Mutating an antibody Fv against a ribbon-helix-helix protein

The target is a ribbon-helix-helix domain-containing protein.

Target sequence: MTANRKRSVTIRGHRTSFSVEDAFWTCLRQMARQRGISLSALIADIDKDRDESDNLSSRLRLAVLDWALAGRNGETDPFNSPDRTA

Starting antibody Fv: VH: EVQLVESGGGVVQPGRSLRLSCAASGFTFSDYYMHWVRQAPGKGPEWVAVIDPDGSDEHSADSVKGRFTISRDNSFNTLYLQMNSLGPEDTAVYYCARTSLLESGNRKVVVLEFWGQGTLVTVSS VL: QSVLTQPPSVSGAPGQRVTISCTGSSSNIGAGVGVHWYQQLPGRAPKLLIFDNNKRPSGVPDRFSGSKSGTSASLAITGLQTEDEAYYYCQSYDIILAAEVFGGGTKVTVL

This is the structural model for those sequences.
């Protein structure tokens, strides 16, 4: 089951809301940890690059997908598991 | 050098509250994810909670959710754990831990690298 | 019960090789999440021994090595020495629990 849940973060003093499933939320937290930045800072970076035609929820899911695919190709480690690519 | 010093442990009765502190030094505290991890006597560690560098996001283990709250004060380089509705199952040594991003080939991995010496919490009548 | 399963004890004579297994599941080790190992002396905090399955931090002797396959990981200690007598814990991250997860620990006894 993948419930789509409303989430909120504060970006530059403004509360921003979006909806993502728990699995994506968990991945976003791991992405932020891997960069050494806060979750809100990660989301702010993704939001800054967003085209006007994309909503934030869709952009976040695509960022998670790109991150996960890069991990399978050995470019990044989505969950600290590099030995499949060594 | 990285130093983490926990305090605030003690003996408390079931149902009571306790607040733990962790004083950090030797690094820029506001740059790092911080964790609480506990270890019951004779058992392995159990992760309790994590908080973002700026304190804006936190979450905790299901076993303590709703009862324990992690927080930080970056101006005083201090991590906190507020523990409410304590029971015997919460008896443990509580460790403050800092993440590190360690090099592994051409990527960085997240590791709980630095741990304090812990503070003992005993919940008994 | 710990999320990751380790044997409660292993033993060996000085100079021998011992291994410690760490069994997880598809939501942690099996999801491609890296495994870290800690050494804990009595009355002390855990100390990082192996990270990301098989990497050694500075100062850890090369007689400690790690590996991972499927949903399991293993720590090997070769040339066993008396100072290696300690508890050893494996650790990973579980994507369903959204939590760091640990083994119950293995006591290594040097005979």
């Amino acid at each position: 089951m993948t419930a789509n849940r409303k989430r909120s973060v504060t970006i530059r003093g403004h509360r921003t809301s979006f909806s993502v499933e728990d699995a994506f939320w968990t991945c976003l937290r791991q992405m932020a940890r891997q960069r050494g930045i806060s979750l809100s800072a990660l989301i702010a970076d993704i939001d800054k690059d967003r085209d006007e035609s994309d909503n934030l929820s869709s952009r976040l899911r695509l960022a998670v997908l790109d991150w996960a695919l890069a991990g399978r190709n050995g470019e990044t480690d989505p969950f600290n598991s590099p030995d499949r690519t060594a | 050098e990285v130093q983490l010093v926990e305090s605030g442990g003690g003996v408390v009765q079931p149902g009571r509250s306790l607040r733990l502190s962790c004083a950090a030094s030797g690094f820029t505290f506001s740059d790092y994810y911080m964790h609480w991890v506990r270890q019951a006597p004779g058992k392995g560690p159990e992760w309790v909670a994590v908080i973002d560098p700026d304190g804006s996001d936190e979450h905790s283990a299901d076993s303590v959710k709703g009862r324990f709250t992690i927080s930080r004060d970056n101006s005083f380089n201090t991590l906190y754990l507020q523990m409410n509705s304590l029971g015997p199952e919460d008896t443990a040594v509580y460790y403050c831990a800092r993440t590190s991003l360690l090099e592994s080939g051409n990527r960085k991995v997240v590791v709980l690298e630095f741990w304090g010496q812990g503070t003992l919490v005993t919940v008994s009548s | 019960q710990s999320v990751l399963t380790q044997p409660p004890s292993v033993s060996g004579a000085p100079g021998q090789r011992v291994t410690i297994s760490c069994t997880g599941s598809s939501s942690n080790i099996g999801a491609g999440v890296g495994v870290h190992w800690y050494q804990q002396l009595p009355g002390r905090a855990p100390k990082l021994l192996i990270f990301d399955n098989n990497k050694r931090p500075s100062g850890v002797p090369d007689r400690f090595s790690g590996s991972k396959s499927g949903t399991s990981a293993s720590l090997a200690i070769t040339g066993l020495q008396t100072e290696d007598e300690a508890y050893y814990y494996c650790q990973s991250y579980d994507i369903i629990l959204a939590a760091e997860v640990f083994g119950g620990g293995t006591k290594v006894t040097v005979l």

All structures and binding changes described here are computed predictions, not measurements.

The first design carries H:p.Asp52Asn + H:p.Pro53Phe, and its affinity probably sinks far below that of the parent, meaning the best design so far. (H: and L: mark the heavy and light chains, target residues have no prefix, and each chain is numbered sequentially.) In the parent's CDR-H2 loop, H:Asp52 rests against Ser38 and hydrogen-bonds to the Leu39 backbone, while H:Pro53 lies against Ile37 and Ser38. The variant cannot be placed reliably on the target. Losing the charge or swapping a rigid proline for a bulky ring could each disturb this fit.

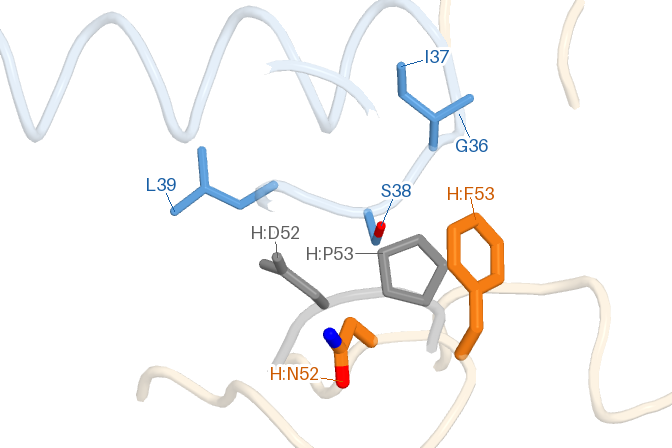
H:p.Asp52Asn + H:p.Pro53Phe beside Ile37, Ser38 and Leu39, with old side chains gray, new ones orange and target residues blue. Dashes in these pictures mark polar contacts in a single prediction; some don't hold up in repeat predictions, and the text doesn't count them.

The H:p.Tyr33Leu + H:p.Val50Glu mutations are predicted to reduce affinity sharply. H:Tyr33 in CDR-H1 covers Ala32, Arg33 and Ile37 and hydrogen-bonds to the Ile37 backbone, and H:Val50 in CDR-H2 also touches Arg33. No trustworthy complex emerges for the variant. Leucine may be a poor substitute for the broad ring, or glutamate may not fit here despite the nearby arginine.

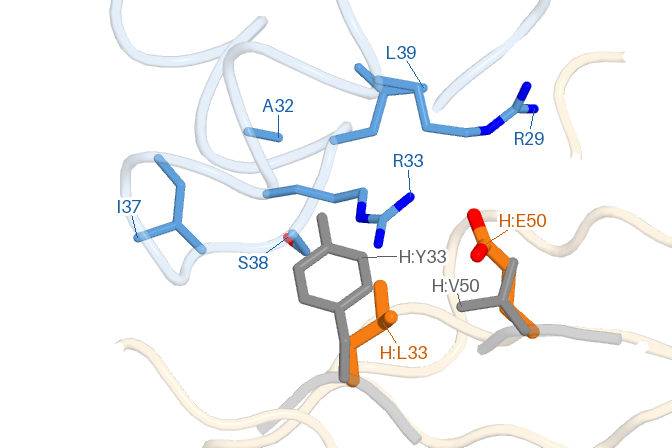
H:p.Tyr33Leu + H:p.Val50Glu near target Ala32, Arg33 and Ile37.

Carrying H:p.Asp57Tyr + L:p.Gly34Ser, the binder is expected to interact far more weakly than the parent. H:Asp57 in CDR-H2 forms a salt bridge with Arg29 and touches Leu39, whereas L:Gly34 in CDR-L1 only grazes Asn80. The new contacts are uncertain, but tyrosine cannot keep that salt bridge, which is a plausible cost.

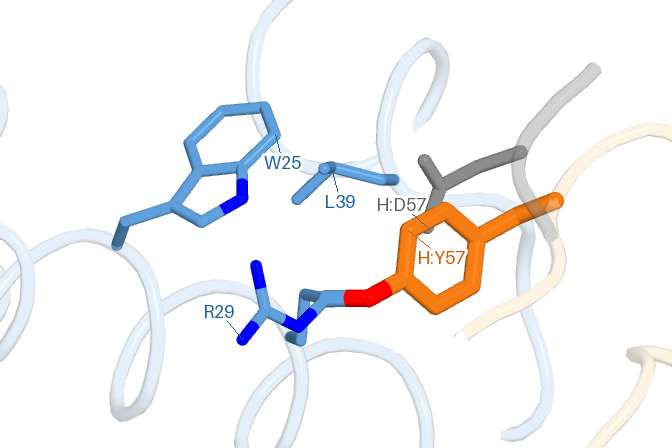
H:p.Asp57Tyr with target Trp25, Arg29 and Leu39.

The H:p.Asp52Ser + H:p.Val109Ser variant's affinity probably falls far below the parent's. It gives up the aspartate that holds Ser38 and Leu39, along with a CDR-H3 valine that leans on Asn80, and has no dependable placement. Serine may be too small to do either job.

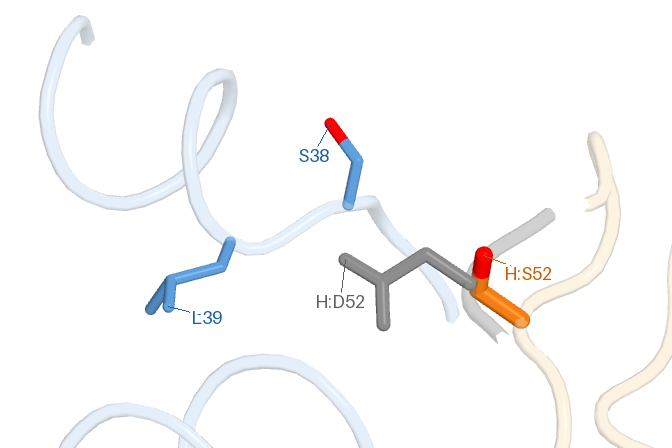
H:p.Asp52Ser with target Ser38 and Leu39.

The L:p.Ile95Leu + L:p.Ala98Glu mutations reduce predicted affinity. Both lie in CDR-L3. L:Ile95 sits against Phe79, but its replacement finds no lasting contact. L:Glu98 presses on Thr26 and hydrogen-bonds to it, where alanine merely brushes it, and H:Tyr33 picks up Gly36. These gains apparently fail to repay the lost hydrophobic contact or the cost of stripping water from a glutamate.

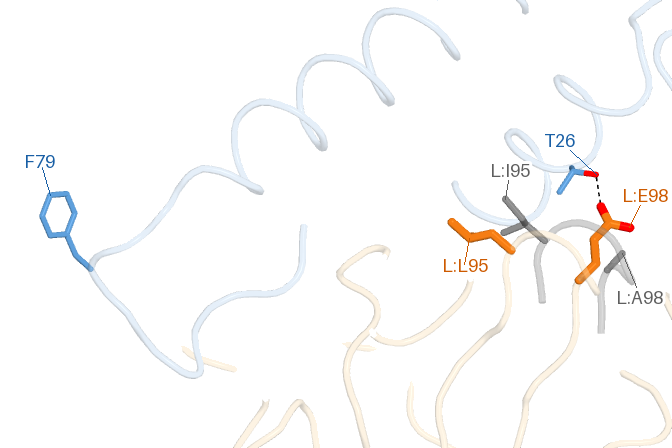
L:p.Ile95Leu + L:p.Ala98Glu with target Thr26 and Phe79.

With H:p.Asp52Ile + H:p.Asp54Leu, the modelled interaction is much weaker than the parent's. These CDR-H2 aspartates hydrogen-bond to the Leu39 backbone and to Ser38, respectively. The variant's binding geometry is unresolved, but hydrocarbon side chains can make neither bond, which suggests that this stretch of the target needs polar partners.

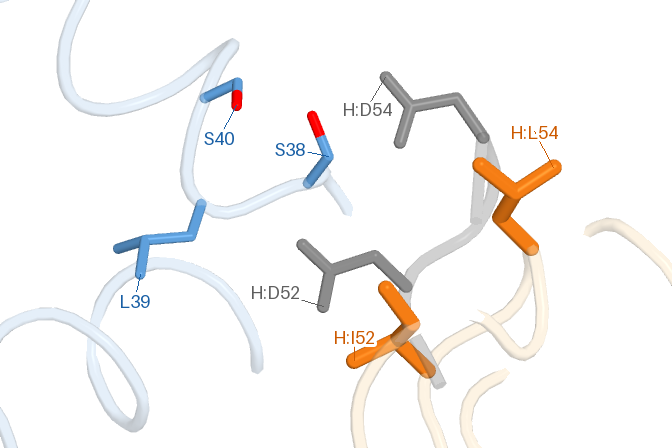
H:p.Asp52Ile + H:p.Asp54Leu with target Ser38, Leu39 and Ser40.

The H:p.Tyr33Phe + H:p.Thr99Glu variant's affinity probably rises above that of the parent, until now the starting Fv. H:Phe33 loses tyrosine's hydrogen bond but still covers Ala32, Arg33 and Ile37, and adds Gly36. In CDR-H3, H:Thr99 has no stable contact, while the longer H:Glu99 lies along Arg33 and forms a salt bridge with it. The hydroxyl seems dispensable and the charge pairing looks useful, though neither mutation is tested alone. This design becomes the parent.

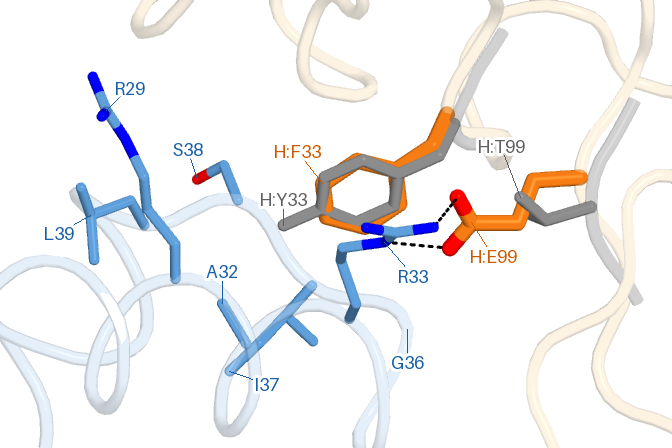
H:p.Tyr33Phe + H:p.Thr99Glu with target Ala32, Arg33, Gly36 and Ile37.

The H:p.Phe33Lys + L:p.Val33Trp mutations are roughly neutral for predicted affinity. H:Lys33 trades the ring's packing for a hydrogen bond to the Ile37 backbone. In CDR-L1, L:Val33 has no persistent contact in this parent, whereas L:Trp33 spreads over Gln30, Arg33, Gln34 and Trp67. The binder shifts: L:Tyr93 gains Arg33 and the L:Ile95 backbone bonds to Gln30, but H:Glu99 loses Arg33 and H:Leu101 loses Gln34. Light-chain gains may offset heavy-chain losses, and the parent stays.

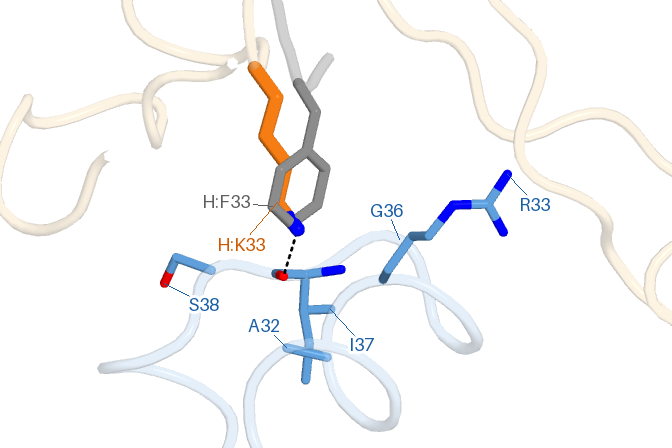
H:p.Phe33Lys with target Ala32, Arg33, Gly36 and Ile37.

Carrying L:p.Ile95Gly + L:p.Glu100Arg, the binder is predicted to hold the target far more weakly than the parent does. L:Ile95 now only skims Thr26, but L:Glu100, also in CDR-L3, forms a salt bridge with Arg33. No reliable complex results. An arginine facing another arginine likely turns attraction into repulsion, and glycine may also loosen the loop.

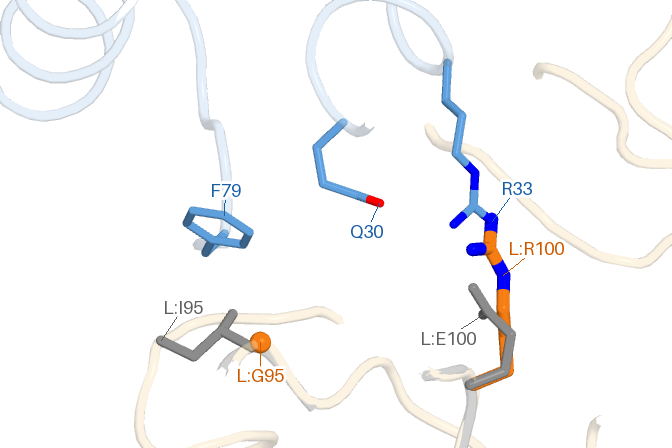
L:p.Ile95Gly + L:p.Glu100Arg laid onto the parent's pose, with target Gln30, Arg33 and Phe79.

The H:p.Leu101Asn + L:p.Gly32Asp variant's affinity probably drops far below the parent's. H:Leu101 in CDR-H3 rests on Gln34, while L:Gly32 in CDR-L1 has no regular partner. The variant settles into no convincing arrangement, so the cause could be lost nonpolar packing, the added charge, or the loss of glycine's backbone freedom.

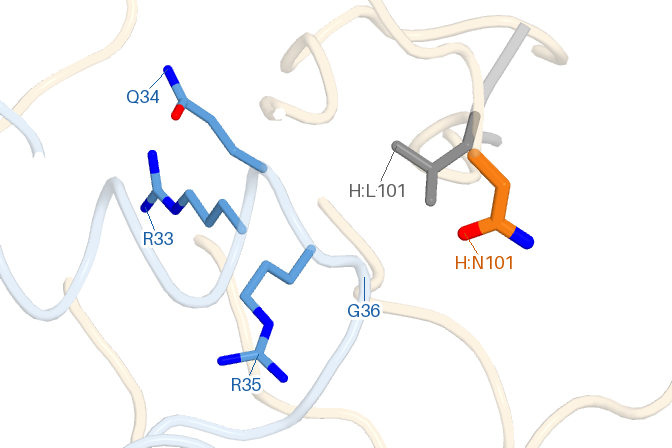
H:p.Leu101Asn with target Arg33, Gln34 and Arg35.

The H:p.Pro53Gln + L:p.Ala98Asp mutations lower computed affinity. H:Pro53 hardly reaches Ser38 in this parent, whereas glutamine touches Ile37 and Ser38 and hydrogen-bonds to the Gly36 and Ser38 backbones. L:Asp98 keeps alanine's contact with Thr26, adding a hydrogen bond to it and a salt bridge with Arg29. H:Asp54 and H:Ser56 gain bonds to Ser40, while H:Phe33 loses Gly36. These mostly richer contacts do not explain the decline, though new polar bonds need not repay lost hydration or loop rigidity.

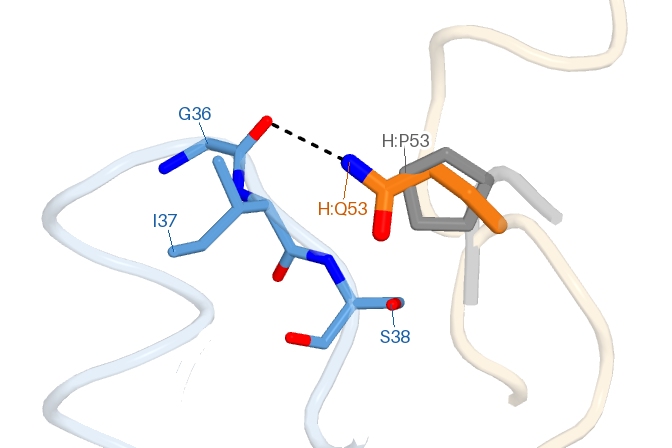
H:p.Pro53Gln with target Gly36, Ile37 and Ser38.

With H:p.Glu99Leu + L:p.Gly32Arg, the modelled interaction about matches the parent's. H:Leu99 gives up the salt bridge and scarcely meets Arg33, while L:Arg32 reaches Arg72, which glycine does not. The binder moves, bringing L:Tyr93 onto Arg33 and taking H:Leu101 off Gln34. Either the new contacts compensate or the H:Glu99 salt bridge matters less than it appears to. The parent is kept.

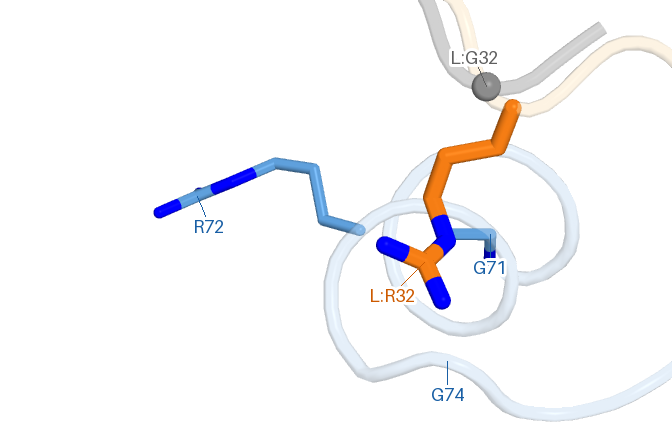
L:p.Gly32Arg with target Gly71, Arg72 and Gly74, the parent laid onto the new pose.

The H:p.Val110Met + L:p.Gly32Ser variant's affinity probably sinks far below the parent's. In CDR-H3, methionine contacts Arg33 and Gln34 just as H:Val110 does, and L:Ser32, like glycine, holds nothing steadily. The contacts alone leave the loss unexplained, but the binder shifts, perhaps because the longer side chain fits poorly in valine's space.

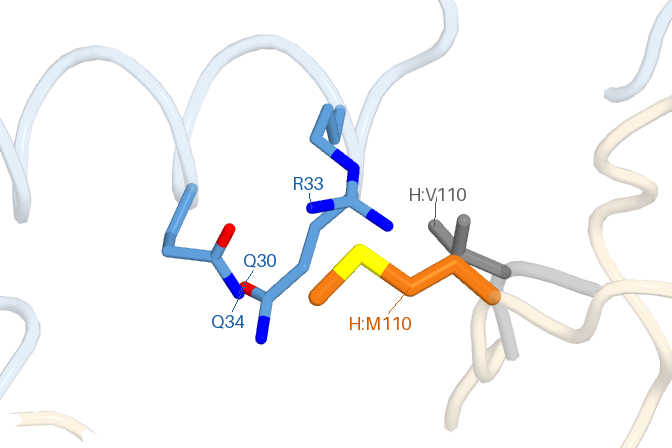
H:p.Val110Met with target Gln30, Arg33 and Gln34.

The H:p.Ser56Leu + L:p.Ile95Leu mutations are predicted to leave affinity about unchanged. H:Ser56 in CDR-H2 grazes Ser38 and Ser40, and its replacement grazes only Ser40. L:Leu95 brushes Thr26 much as isoleucine does. Although the binder repositions, exchanging marginal contacts seems to matter little, and the design is not adopted.

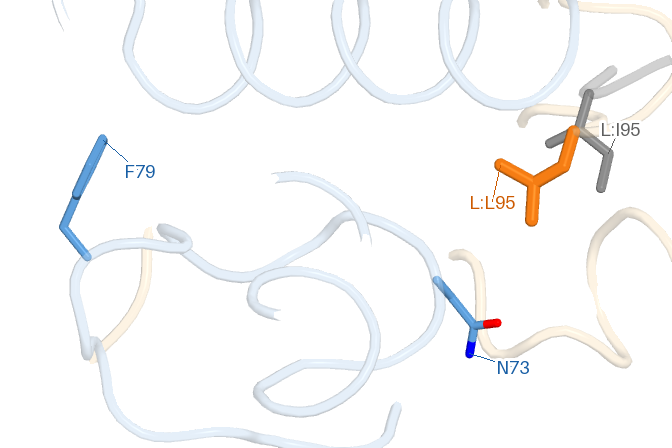
L:p.Ile95Leu with target Asn73 and Phe79.

Carrying H:p.Glu103Met + L:p.Ile95Leu, the binder is expected to form a stronger interaction than the parent. Here L:Leu95 settles against Phe79, replacing isoleucine's faint touch on Thr26 with a hydrophobic pairing. Neither H:Glu103 nor H:Met103, in CDR-H3, contacts the target consistently. Leucine makes no such Phe79 contact in the two earlier designs that contain it, so it cannot take sole credit, and the heavy-chain mutation may act indirectly through charge or loop shape. Both are kept.

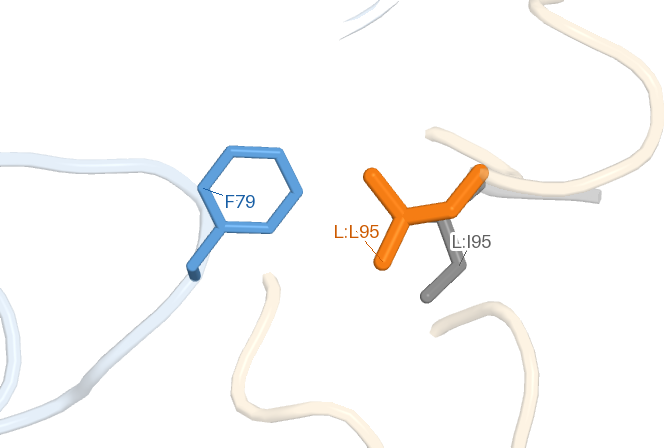
L:p.Ile95Leu with target Phe79.

The best design overall combines H:p.Tyr33Phe + H:p.Thr99Glu + H:p.Glu103Met + L:p.Ile95Leu. It is predicted to bind far better than the starting Fv, and its interface is modelled with confidence.

Final sequence: VH: EVQLVESGGGVVQPGRSLRLSCAASGFTFSDYFMHWVRQAPGKGPEWVAVIDPDGSDEHSADSVKGRFTISRDNSFNTLYLQMNSLGPEDTAVYYCARESLLMSGNRKVVVLEFWGQGTLVTVSS VL: QSVLTQPPSVSGAPGQRVTISCTGSSSNIGAGVGVHWYQQLPGRAPKLLIFDNNKRPSGVPDRFSGSKSGTSASLAITGLQTEDEAYYYCQSYDLILAAEVFGGGTKVTVL

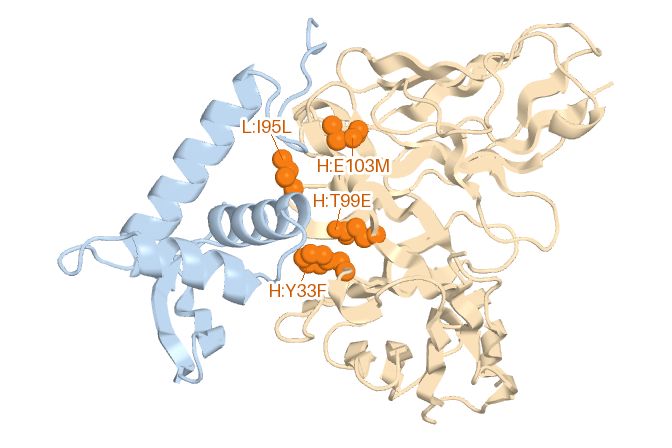
The whole final complex, with the target pale blue, the binder pale orange and the mutated side chains as orange spheres.

The predictions favor a binder built around target Arg33, with acidic H:Glu99 and L:Glu100 meeting its charge while aromatic H:Phe33 and compact H:Val110 pack against it. Designs replacing H:Phe33 or H:Glu99 can stay level when new light-chain contacts appear. Along the same helix, the favored design places nonpolar H:Leu101 on Gln34, acidic H:Asp57 and the H:His59 ring on Arg29, and L:Tyr93 on Thr26 and Gln30. The Ser38 to Ser40 stretch appears to suit short hydrogen-bonding side chains, especially H:Asp52 and H:Asp54, and Phe79 suits a hydrophobic partner such as L:Leu95.

The predictions disfavor a positive charge in place of L:Glu100, removing the contacting CDR-H2 aspartates, replacing H:Pro53, lengthening H:Val110, making H:Leu101 polar, or putting an acid at L:Ala98. Because all the mutations come in pairs, each of these warnings is an inference. Overall, the predictions reward preserving the fit around Arg33 more than simply adding contacts.